Student: Which surface does this antibody Fv cover on its target, the Amphi-Trp domain-containing protein from [Candida] subhashii?

The target sequence is: MSQKESFELTIKADSSMGDVKELMENVLDLGGTIIEQTPEHNSLEIRLPRGKINDLDVSHVEHLQYVDDSKGETTTW

The starting antibody is: VH: QVQLVESGGGVVQPGRSLRLSCAASGFTFKDYNMHWVRQTTGKGLEWVAIIYYKDGSKYYADSVKGRLTISRDNSKNTLYLQMNSLRVEDTALYYCARELKVGKKFLNHLDIWGQGTMVTVSS VL: DIQMTQSPSTLSASVGDRVTITCRASQSVFWLVAWYQQKPGKAPNLLIYKADNLHSGVPSRFSGSGSGTEFTLTISSLQPDDFATYYCQQVVNDITFGQGTRVEIK

In silico complex, binder last:
Amino acid sequence: MSQKESFELTIKADSSMGDVKELMENVLDLGGTIIEQTPEHNSLEIRLPRGKINDLDVSHVEHLQYVDDSKGETTTW
Amino acid sequence: QVQLVESGGGVVQPGRSLRLSCAASGFTFKDYNMHWVRQTTGKGLEWVAIIYYKDGSKYYADSVKGRLTISRDNSKNTLYLQMNSLRVEDTALYYCARELKVGKKFLNHLDIWGQGTMVTVSS
Amino acid sequence: DIQMTQSPSTLSASVGDRVTITCRASQSVFWLVAWYQQKPGKAPNLLIYKADNLHSGVPSRFSGSGSGTEFTLTISSLQPDDFATYYCQQVVNDITFGQGTRVEIK
């Protein structure tokens, strides 16, 4: 069970820079990785260990979309 | 007073196995993510593996995946690295390291390191 | 894989000099960089975490700065105890270290 799942997060427009940093740190604390931040779209692409999305603090997330990562399932993180 | 002490290194032939141990003291071992990092004789630091304190989840560098296994015994305050199918390129000084808590989070920064145990794989 | 490239590879300086070491990431690592010091025959020691936070017990002559792809470790007044090799580390996507910068005191 070392596989990771990818998500695209849309950040709430009223979030501070500090709120986004805390979200990123929460991702790392859960064993995840941060793939890309696109501030002009208020988006953050992350990977989390399988099942850890349920532990993510989504208080500053407006939308959360699972990104199909079936081709990446054999990558090692 | 926080201390990590590695042991179990040595000289072995390719294809053989070794088990490294890391004895922890001076902190609540069960509450920390723990890592192995190696330093090759050619130089440079290379992360090897992590074990998460909460659920025991394990992750490995690509170069060692399937050959090295990280584990822990919280009752003995000990971290392990089982090293199988050893290759010459696994020759390195192996450190165990504790992950820094930043506030209440782990962010993959390594604040306490042992002095290392040397693994030499040569024919 | 995020590559961390340090410059210079070797640096010679005198006691009292201001020393600057640069680490460049192949893609953004935001603020998630650590700096380590390693003296010959010793384990690495954490100096800086989260790009610019001084770890407990580290002398105040050390400082870190940067974000995104470029990070700097600065020693404001080099001391004899600072002869060592310095490594940066990114922690965003996999863990990778820079190749090291060896600081020699003239």
């Amino acid at each position: 069970m070392s596989q990771k799942e990818s998500f695209e997060l849309t950040i709430k427009a009223d979030s501070s820079m500090g709120d986004v940093k805390e979200l990123m740190e929460n991702v790392l604390d859960l064993g995840g990785t941060i793939i890309e931040q696109t501030p002009e779209h208020n988006s953050l692409e992350i990977r989390l260990p399988r099942g850890k999305i349920n532990d993510l603090d989504v208080s500053h997330v407006e939308h959360l979309q699972y990104v199909d990562d079936s081709k990446g399932e054999t990558t090692t993180w | 007073q926080v201390q990590l002490v590695e042991s179990g290194g040595g000289v072995v032939q390719p294809g053989r196995s070794l088990r490294l141990s890391c004895a922890a003291s001076g902190f609540t071992f069960k509450d920390y993510n723990m890592h192995w990092v190696r330093q090759t004789t050619g130089k440079g630091l290379e992360w090897v593996a992590i074990i998460y304190y909460k659920d025991g989840s394990k992750y490995y560098a690509d170069s060692v995946k399937g050959r090295l296994t990280i584990s822990r015994d919280n009752s003995k305050n000990t971290l392990y690295l089982q090293m199988n199918s050893l290759r010459v390129e696994d020759t390195a000084l192996y450190y165990c390291a504790r992950e820094l808590k930043v506030g209440k989070k782990f962010l993959n920064h390594l604040d306490i390191w042992g002095q290392g145990t040397m693994v030499t794989v040569s024919s | 894989d995020i590559q961390m490239t340090q410059s210079p590879s070797t640096l010679s300086a005198s006691v009292g000099d201001r020393v600057t070491i640069t680490c460049r990431a192949s893609q953004s690592v935001f603020w998630l960089v650590a700096w380590y010091q390693q003296k010959p025959g010793k384990a690495p020691n954490l100096l800086i975490y989260k790009a610019d936070n001084l770890h407990s017990g580290v002398p105040s002559r050390f400082s870190g700065s940067g974000s995104g792809t470029e990070f700097t470790l600065t020693i404001s007044s080099l001391q004899p105890d600072d002869f060592a090799t310095y490594y940066c580390q990114q922690v965003v996507n996999d863990i990778t270290f820079g190749q090291g910068t060896r600081v020699e005191i003239k």

Tutor: It lies along a helical stretch where the target's acidic Glu22, Glu25 and Asp29 sit beside hydrophobic Met24 and Leu28, and it reaches Ile34 on a neighbouring strand. HC and LC mark the antibody's heavy and light chains, each numbered sequentially. All the structures and binding effects we discuss are computed, not measured.

Student: The first round puts phenylalanine in place of LC Leu32, which touches target Leu28 from CDR-L1, and alanine in place of LC Val92 in CDR-L3, which rests against target Ile34 and shares a backbone hydrogen bond with it. Will the target be bound less tightly?

Tutor: No, more tightly, by prediction, so both substitutions enter the parent sequence, our best design so far. LC Phe32 spans target Met24, Glu25 and Leu28, while LC Ala92 keeps only the backbone bond. The broader ring plausibly covers the helix better, though neither change is tested alone.

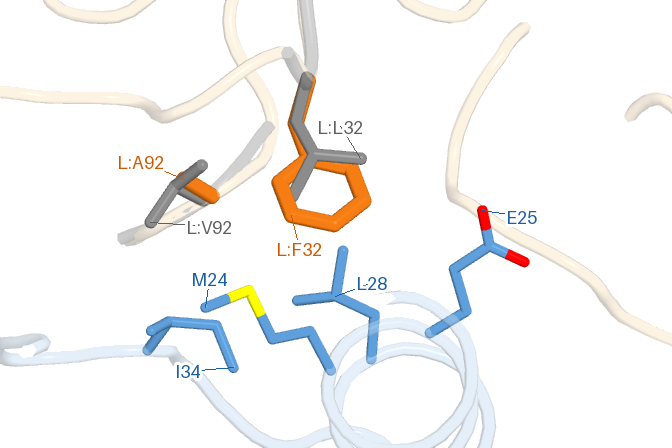
Phenylalanine in place of LC Leu32 and alanine in place of LC Val92, with old side chains gray, new ones orange, and target Met24, Glu25, Leu28 and Ile34 blue. Each close-up shows one of several predicted models, with close polar atoms joined by dashes; the text goes by what most predictions agree on, which may be fewer bonds.

Student: In CDR-H3, HC Leu107 lies against target Glu25 and Leu28. What's the verdict on glutamine in its place?

Tutor: Unfavourable, with much weaker predicted binding. No reliable pose emerges, so new contacts are unknown. A polar amide probably suits target Leu28 poorly.

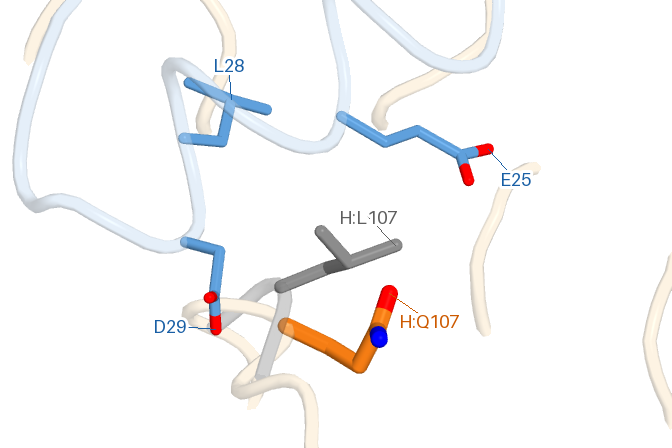
Glutamine in place of HC Leu107, with target Glu25, Leu28 and Asp29.

Student: HC Phe106, next door, makes a backbone hydrogen bond to target Asp29. With leucine in its place, does the variant retain less affinity than the parent sequence?

Tutor: Yes, it is predicted to retain far less, and its placement on the target becomes uncertain. Leucine can make the same backbone bond, so that contact doesn't explain the loss. Perhaps the ring supports the loop's shape.

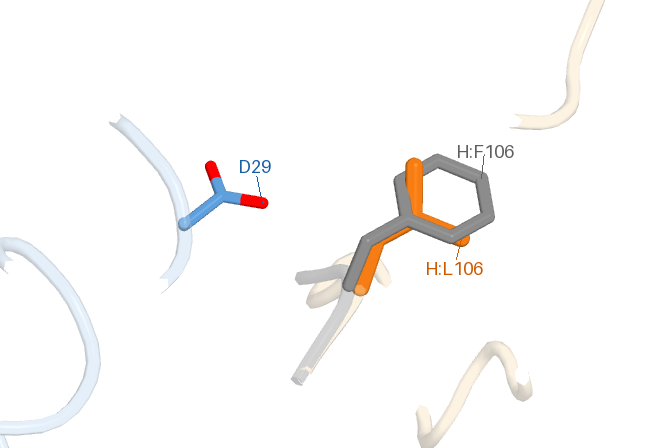
Leucine in place of HC Phe106, with target Asp29.

Student: This round puts tyrosine in place of HC Asp55, which pairs with target Lys52, and serine in place of HC Lys105, which pairs with target Glu22 and Glu25. It also puts isoleucine in place of both LC Phe32, on the target helix, and LC Asn93, against target Thr33. Is that an improvement in binding?

Tutor: No, a large predicted regression, without a trustworthy pose. Removing salt bridges and an aromatic ring could each hurt, but the blame can't be divided.

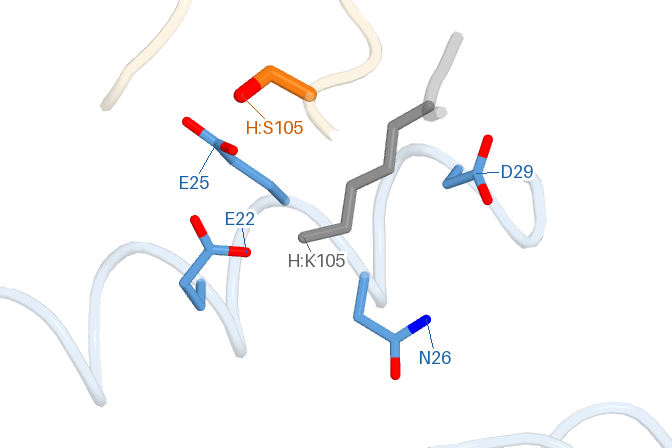
Serine in place of HC Lys105, laid onto the earlier design's pose, with target Glu22, Glu25, Asn26 and Asp29.

Student: Tighter or looser binding with asparagine in place of HC Phe106, the residue with the backbone bond to target Asp29?

Tutor: Looser, as modelled. Asparagine keeps that bond and even adds a hydrogen bond to the same aspartate. Apparently this can't repay whatever the ring provides.

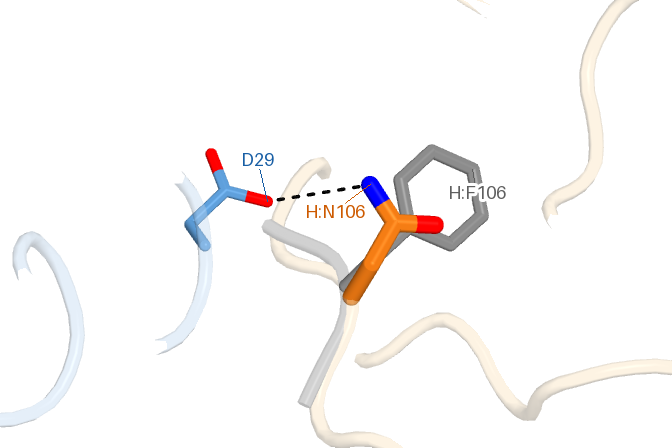
Asparagine in place of HC Phe106, with target Asp29.

Student: At that same contact with target Asp29, will binding be less tight with tyrosine in place of HC Phe106?

Tutor: Yes, less tight in the prediction, although the backbone bond persists. The contacts don't say why. With leucine, asparagine and tyrosine all falling short, I infer that this spot prefers a ring without a polar tip.

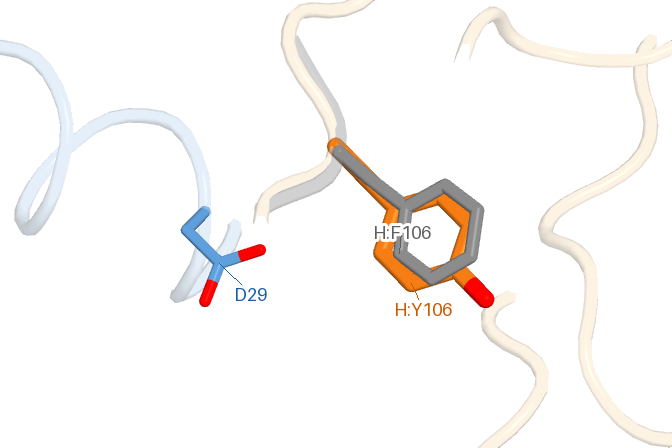
Tyrosine in place of HC Phe106, with target Asp29.

Student: What's the verdict on glutamine in place of HC Tyr52, which leans on target Gly31 from CDR-H2?

Tutor: Favourable: predicted binding improves, and the parent sequence takes the substitution. HC Gln52 hydrogen-bonds to target Lys52. A flexible amide seems to suit that charged neighbour better than a bulky ring does.

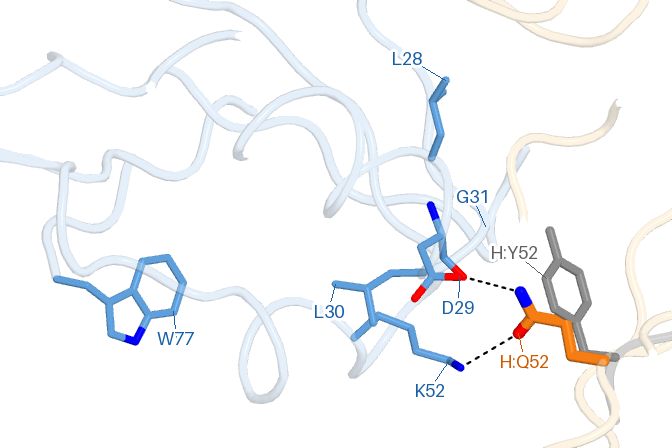
Glutamine in place of HC Tyr52, with target Asp29, Gly31 and Lys52 among the residues drawn.

Student: HC His109 in CDR-H3 has no lasting contact with the target. Does a variant with phenylalanine in its place retain less affinity?

Tutor: No, it is predicted to hold more, and it becomes the parent sequence. Phenylalanine makes no consistent contact either, so any benefit is presumably indirect, perhaps through packing within the antibody.

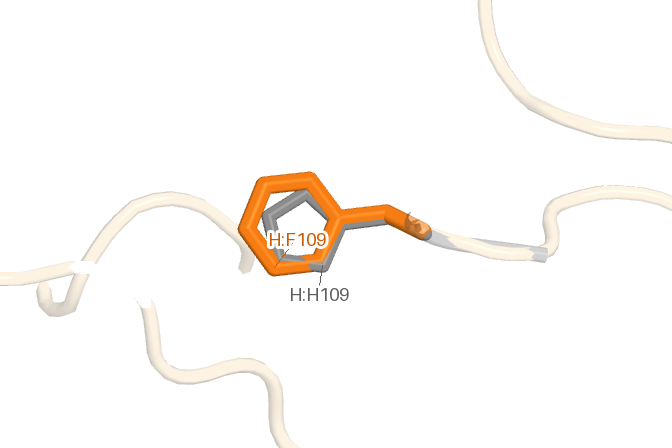
Phenylalanine in place of HC His109, with no target residue near enough to draw.

Student: Now come asparagine in place of HC Ser57 and serine in place of HC Asn108, where the old residues graze target Lys52 and Leu28 respectively. Valine also goes in place of both HC Lys105, salt-bridged to target Glu22, and LC Phe30, which covers target Met24, Ile34 and Gln37. Does this improve binding?

Tutor: No, the prediction is a steep regression, with no dependable pose. Losing the lysine's charge or the phenylalanine's surface could be responsible, but this round can't separate the substitutions.

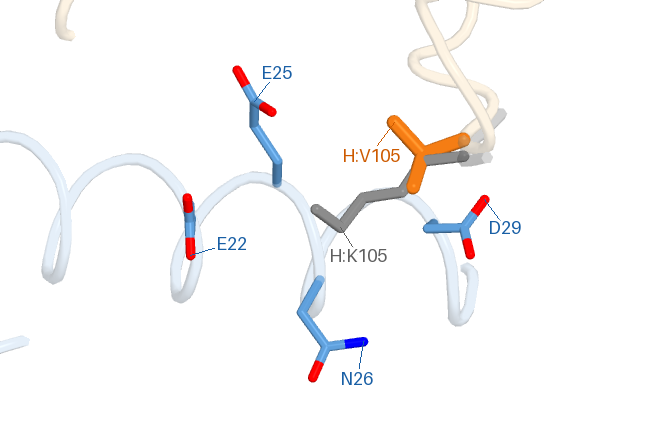
Valine in place of HC Lys105, with target Glu22, Glu25, Asn26 and Asp29.

Student: Tighter or looser with only threonine in place of LC Phe30, that CDR-L1 ring over target Met24, Ile34 and Gln37?

Tutor: Much looser, by prediction. Threonine reaches only target Met24. It is probably too small to bridge helix and strand as the ring does.

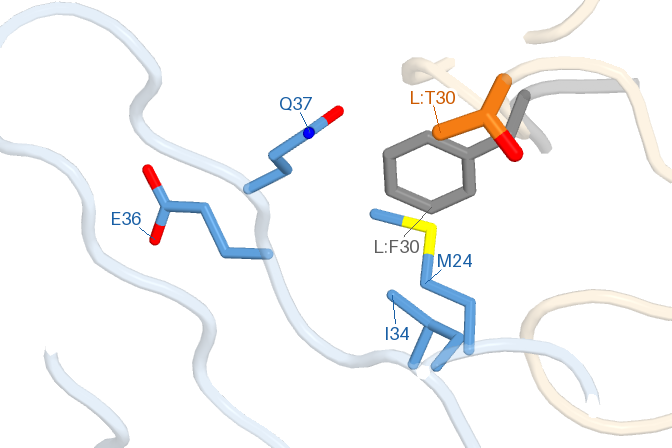
Threonine in place of LC Phe30, with target Met24, Ile34, Glu36 and Gln37.

Student: In CDR-H2, HC Ser57 brushes target Lys52, and HC Lys58 has no regular partner on the target. Will binding be less tight with arginine in place of each?

Tutor: Yes, it is expected to be less tight. HC Arg57 hydrogen-bonds to the backbone of target Arg50 but presses its positive charge against target Lys52, while HC Arg58 skims target Gln3. HC Gln52 loses its bond to target Lys52, and HC Lys105 trades packing for a hydrogen bond at target Asn26. Repulsion and the lost bond may outweigh the gains.

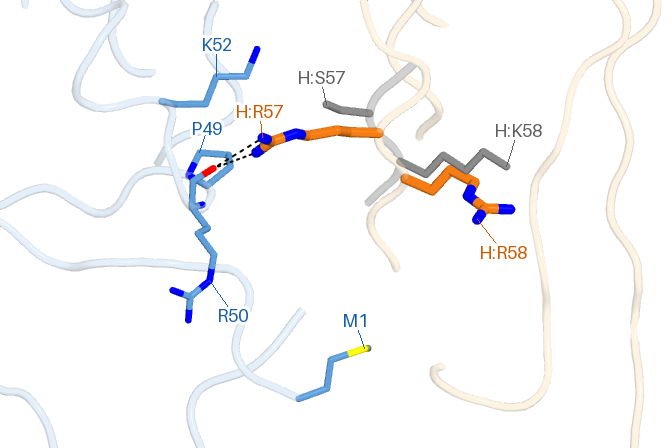
Arginine in place of HC Ser57 and HC Lys58, with target Met1, Pro49, Arg50 and Lys52.

Student: What's the verdict on leucine in place of LC Val33, a CDR-L1 residue with no stable target contact?

Tutor: Neutral. Computed binding is about unchanged, so the parent sequence keeps valine. Leucine also stays off the target, which may be why this conservative swap matters little.

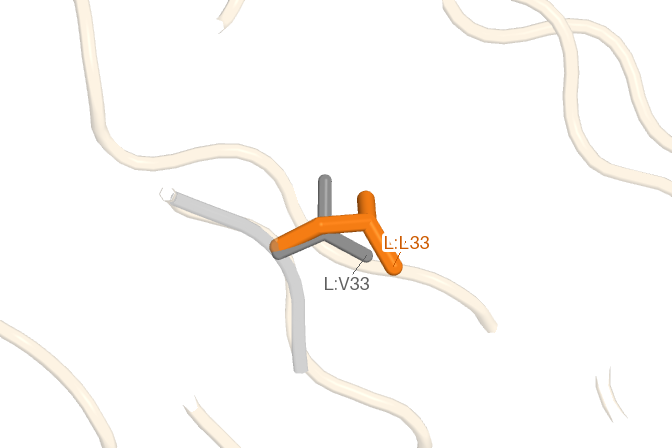
Leucine in place of LC Val33, with no target residue near enough to draw.

Student: LC Trp31 lies on target Lys21 and Met24, and LC Ala92 bonds to the backbone of target Ile34. With threonine in place of each, does the variant retain less affinity?

Tutor: Yes, far less, as modelled. LC Thr31 scarcely reaches target Lys21, LC Thr92 keeps the backbone bond, and HC Lys105 stops packing against target Asn26. The cost might come from giving up helix contact with nothing in return, from a polar branch beside the strand, or both.

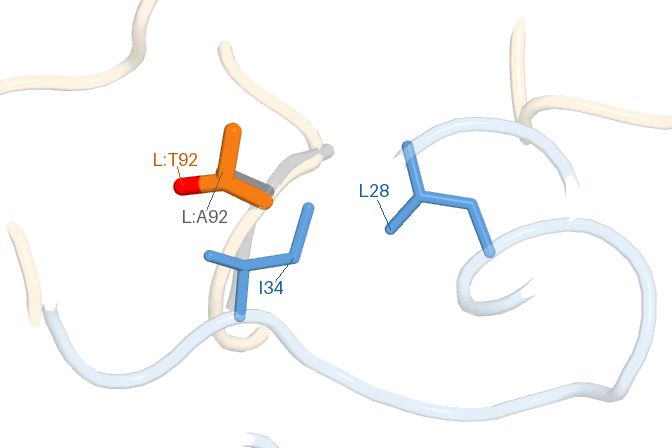
Threonine in place of LC Ala92, with target Leu28 and Ile34.

Student: Does glycine in place of LC Asp94, which meets target Trp77 from CDR-L3, represent an improvement?

Tutor: No; predicted binding is neither better nor worse, and the parent sequence stands. Glycine only grazes target Thr33 and Trp77, while HC Trp47, HC Ile50 and HC Asn108 now gather against that tryptophan. The gains and the loss may cancel.

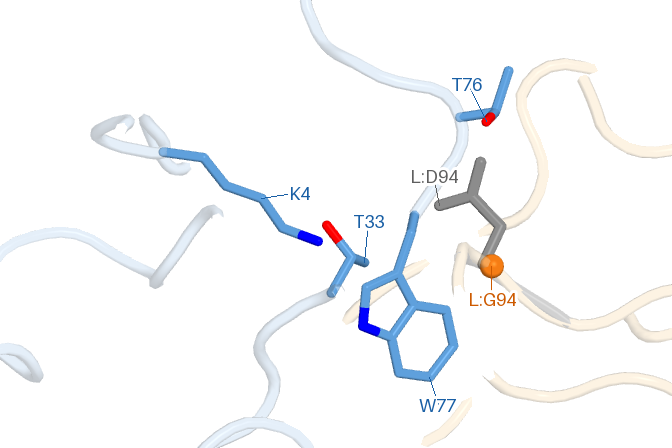
Glycine in place of LC Asp94, with target Lys4, Thr33, Thr76 and Trp77.

Student: This round puts serine in place of HC Lys30 and alanine in place of HC Glu99, CDR-H1 and CDR-H3 residues without persistent target contacts. It adds aspartate in place of LC Trp31, on target Lys21 and Met24, and glycine in place of LC Asp94, on target Trp77. Tighter or looser?

Tutor: Tighter, by prediction, and all four join the parent sequence. LC Asp31 forms a salt bridge with target Lys21, while HC Ser30 and HC Ala99 stay off the target. LC Gly94 skims target Thr33, Thr76 and Trp77, HC Trp47 and HC Ile50 settle against that tryptophan, and HC Lys105 gains a bond to the backbone of target Glu22. The new charge pair, which threonine cannot offer, is a plausible cause, but only the glycine has been tried alone.

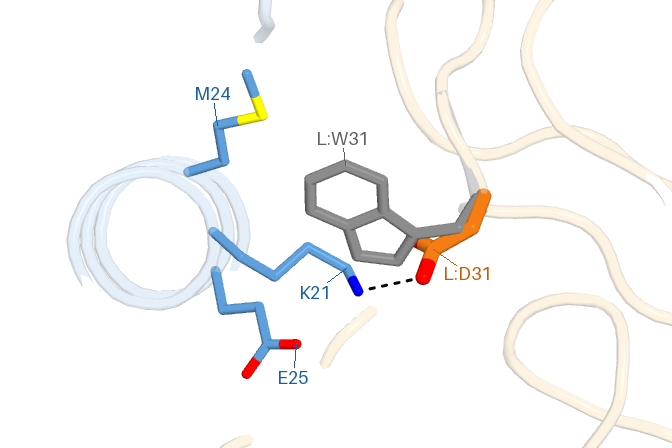
Aspartate in place of LC Trp31, with target Lys21, Met24 and Glu25.

Student: Will the target be bound less tightly with glutamate in place of LC Thr96, a CDR-L3 residue lacking any firm target contact?

Tutor: No, about equally tightly in the prediction, so threonine stays. Glutamate finds no lasting partner on the target either, which probably explains the indifference.

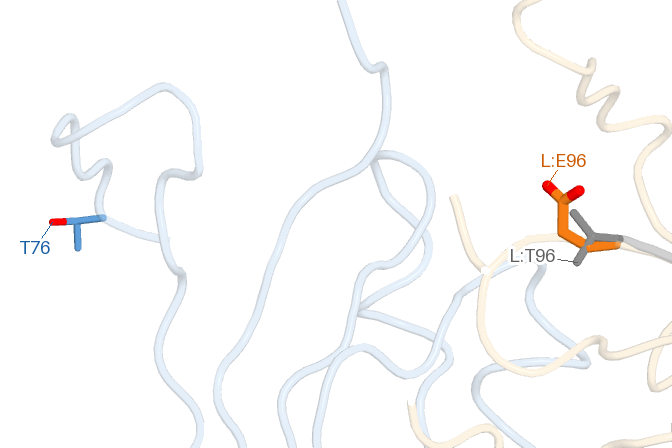
Glutamate in place of LC Thr96, with target Thr76.

Student: Which design comes out best overall?

Tutor: The one carrying HC Ser30, HC Gln52, HC Ala99 and HC Phe109 with LC Asp31, LC Phe32, LC Ala92 and LC Gly94. It is predicted to bind far better than the starting antibody, with a confidently modelled interface.

Its sequence is: VH: QVQLVESGGGVVQPGRSLRLSCAASGFTFSDYNMHWVRQTTGKGLEWVAIIQYKDGSKYYADSVKGRLTISRDNSKNTLYLQMNSLRVEDTALYYCARALKVGKKFLNFLDIWGQGTMVTVSS VL: DIQMTQSPSTLSASVGDRVTITCRASQSVFDFVAWYQQKPGKAPNLLIYKADNLHSGVPSRFSGSGSGTEFTLTISSLQPDDFATYYCQQVANGITFGQGTRVEIK

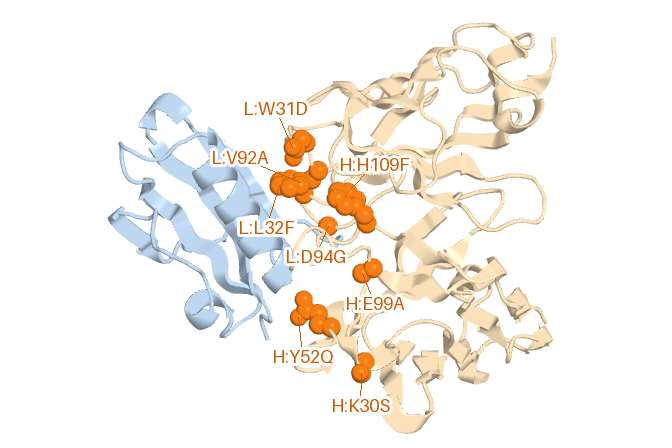
The whole final complex, with the target pale blue, the binder pale orange and side chains that differ from the start as orange spheres.

Student: So what does this target want from a binder?

Tutor: The predictions favour hydrophobic cover around target Met24, Leu28 and Ile34, supplied by LC Phe30, LC Phe32 and HC Leu107. They also favour phenylalanine at HC positions 106 and 109, for reasons the contacts don't reveal.

Around that core, the favoured design matches charges: HC Lys105 with target Glu22, LC Lys50 with target Glu25, HC Asp55 with target Lys52, and LC Asp31 with target Lys21, though none of these pairs is tested in isolation. HC Gln52 offers an amide to target Lys52 and the backbone of target Asp29, and small LC Ala92 bonds backbone to backbone with target Ile34. Packing around target Trp77 extends the interface without a clear benefit of its own.

The predictions argue against a small polar residue in place of LC Phe30, an amide in place of HC Leu107, or even a close relative in place of HC Phe106. More tentatively, they favour keeping the salt bridges intact and keeping added positive charge away from target Lys52.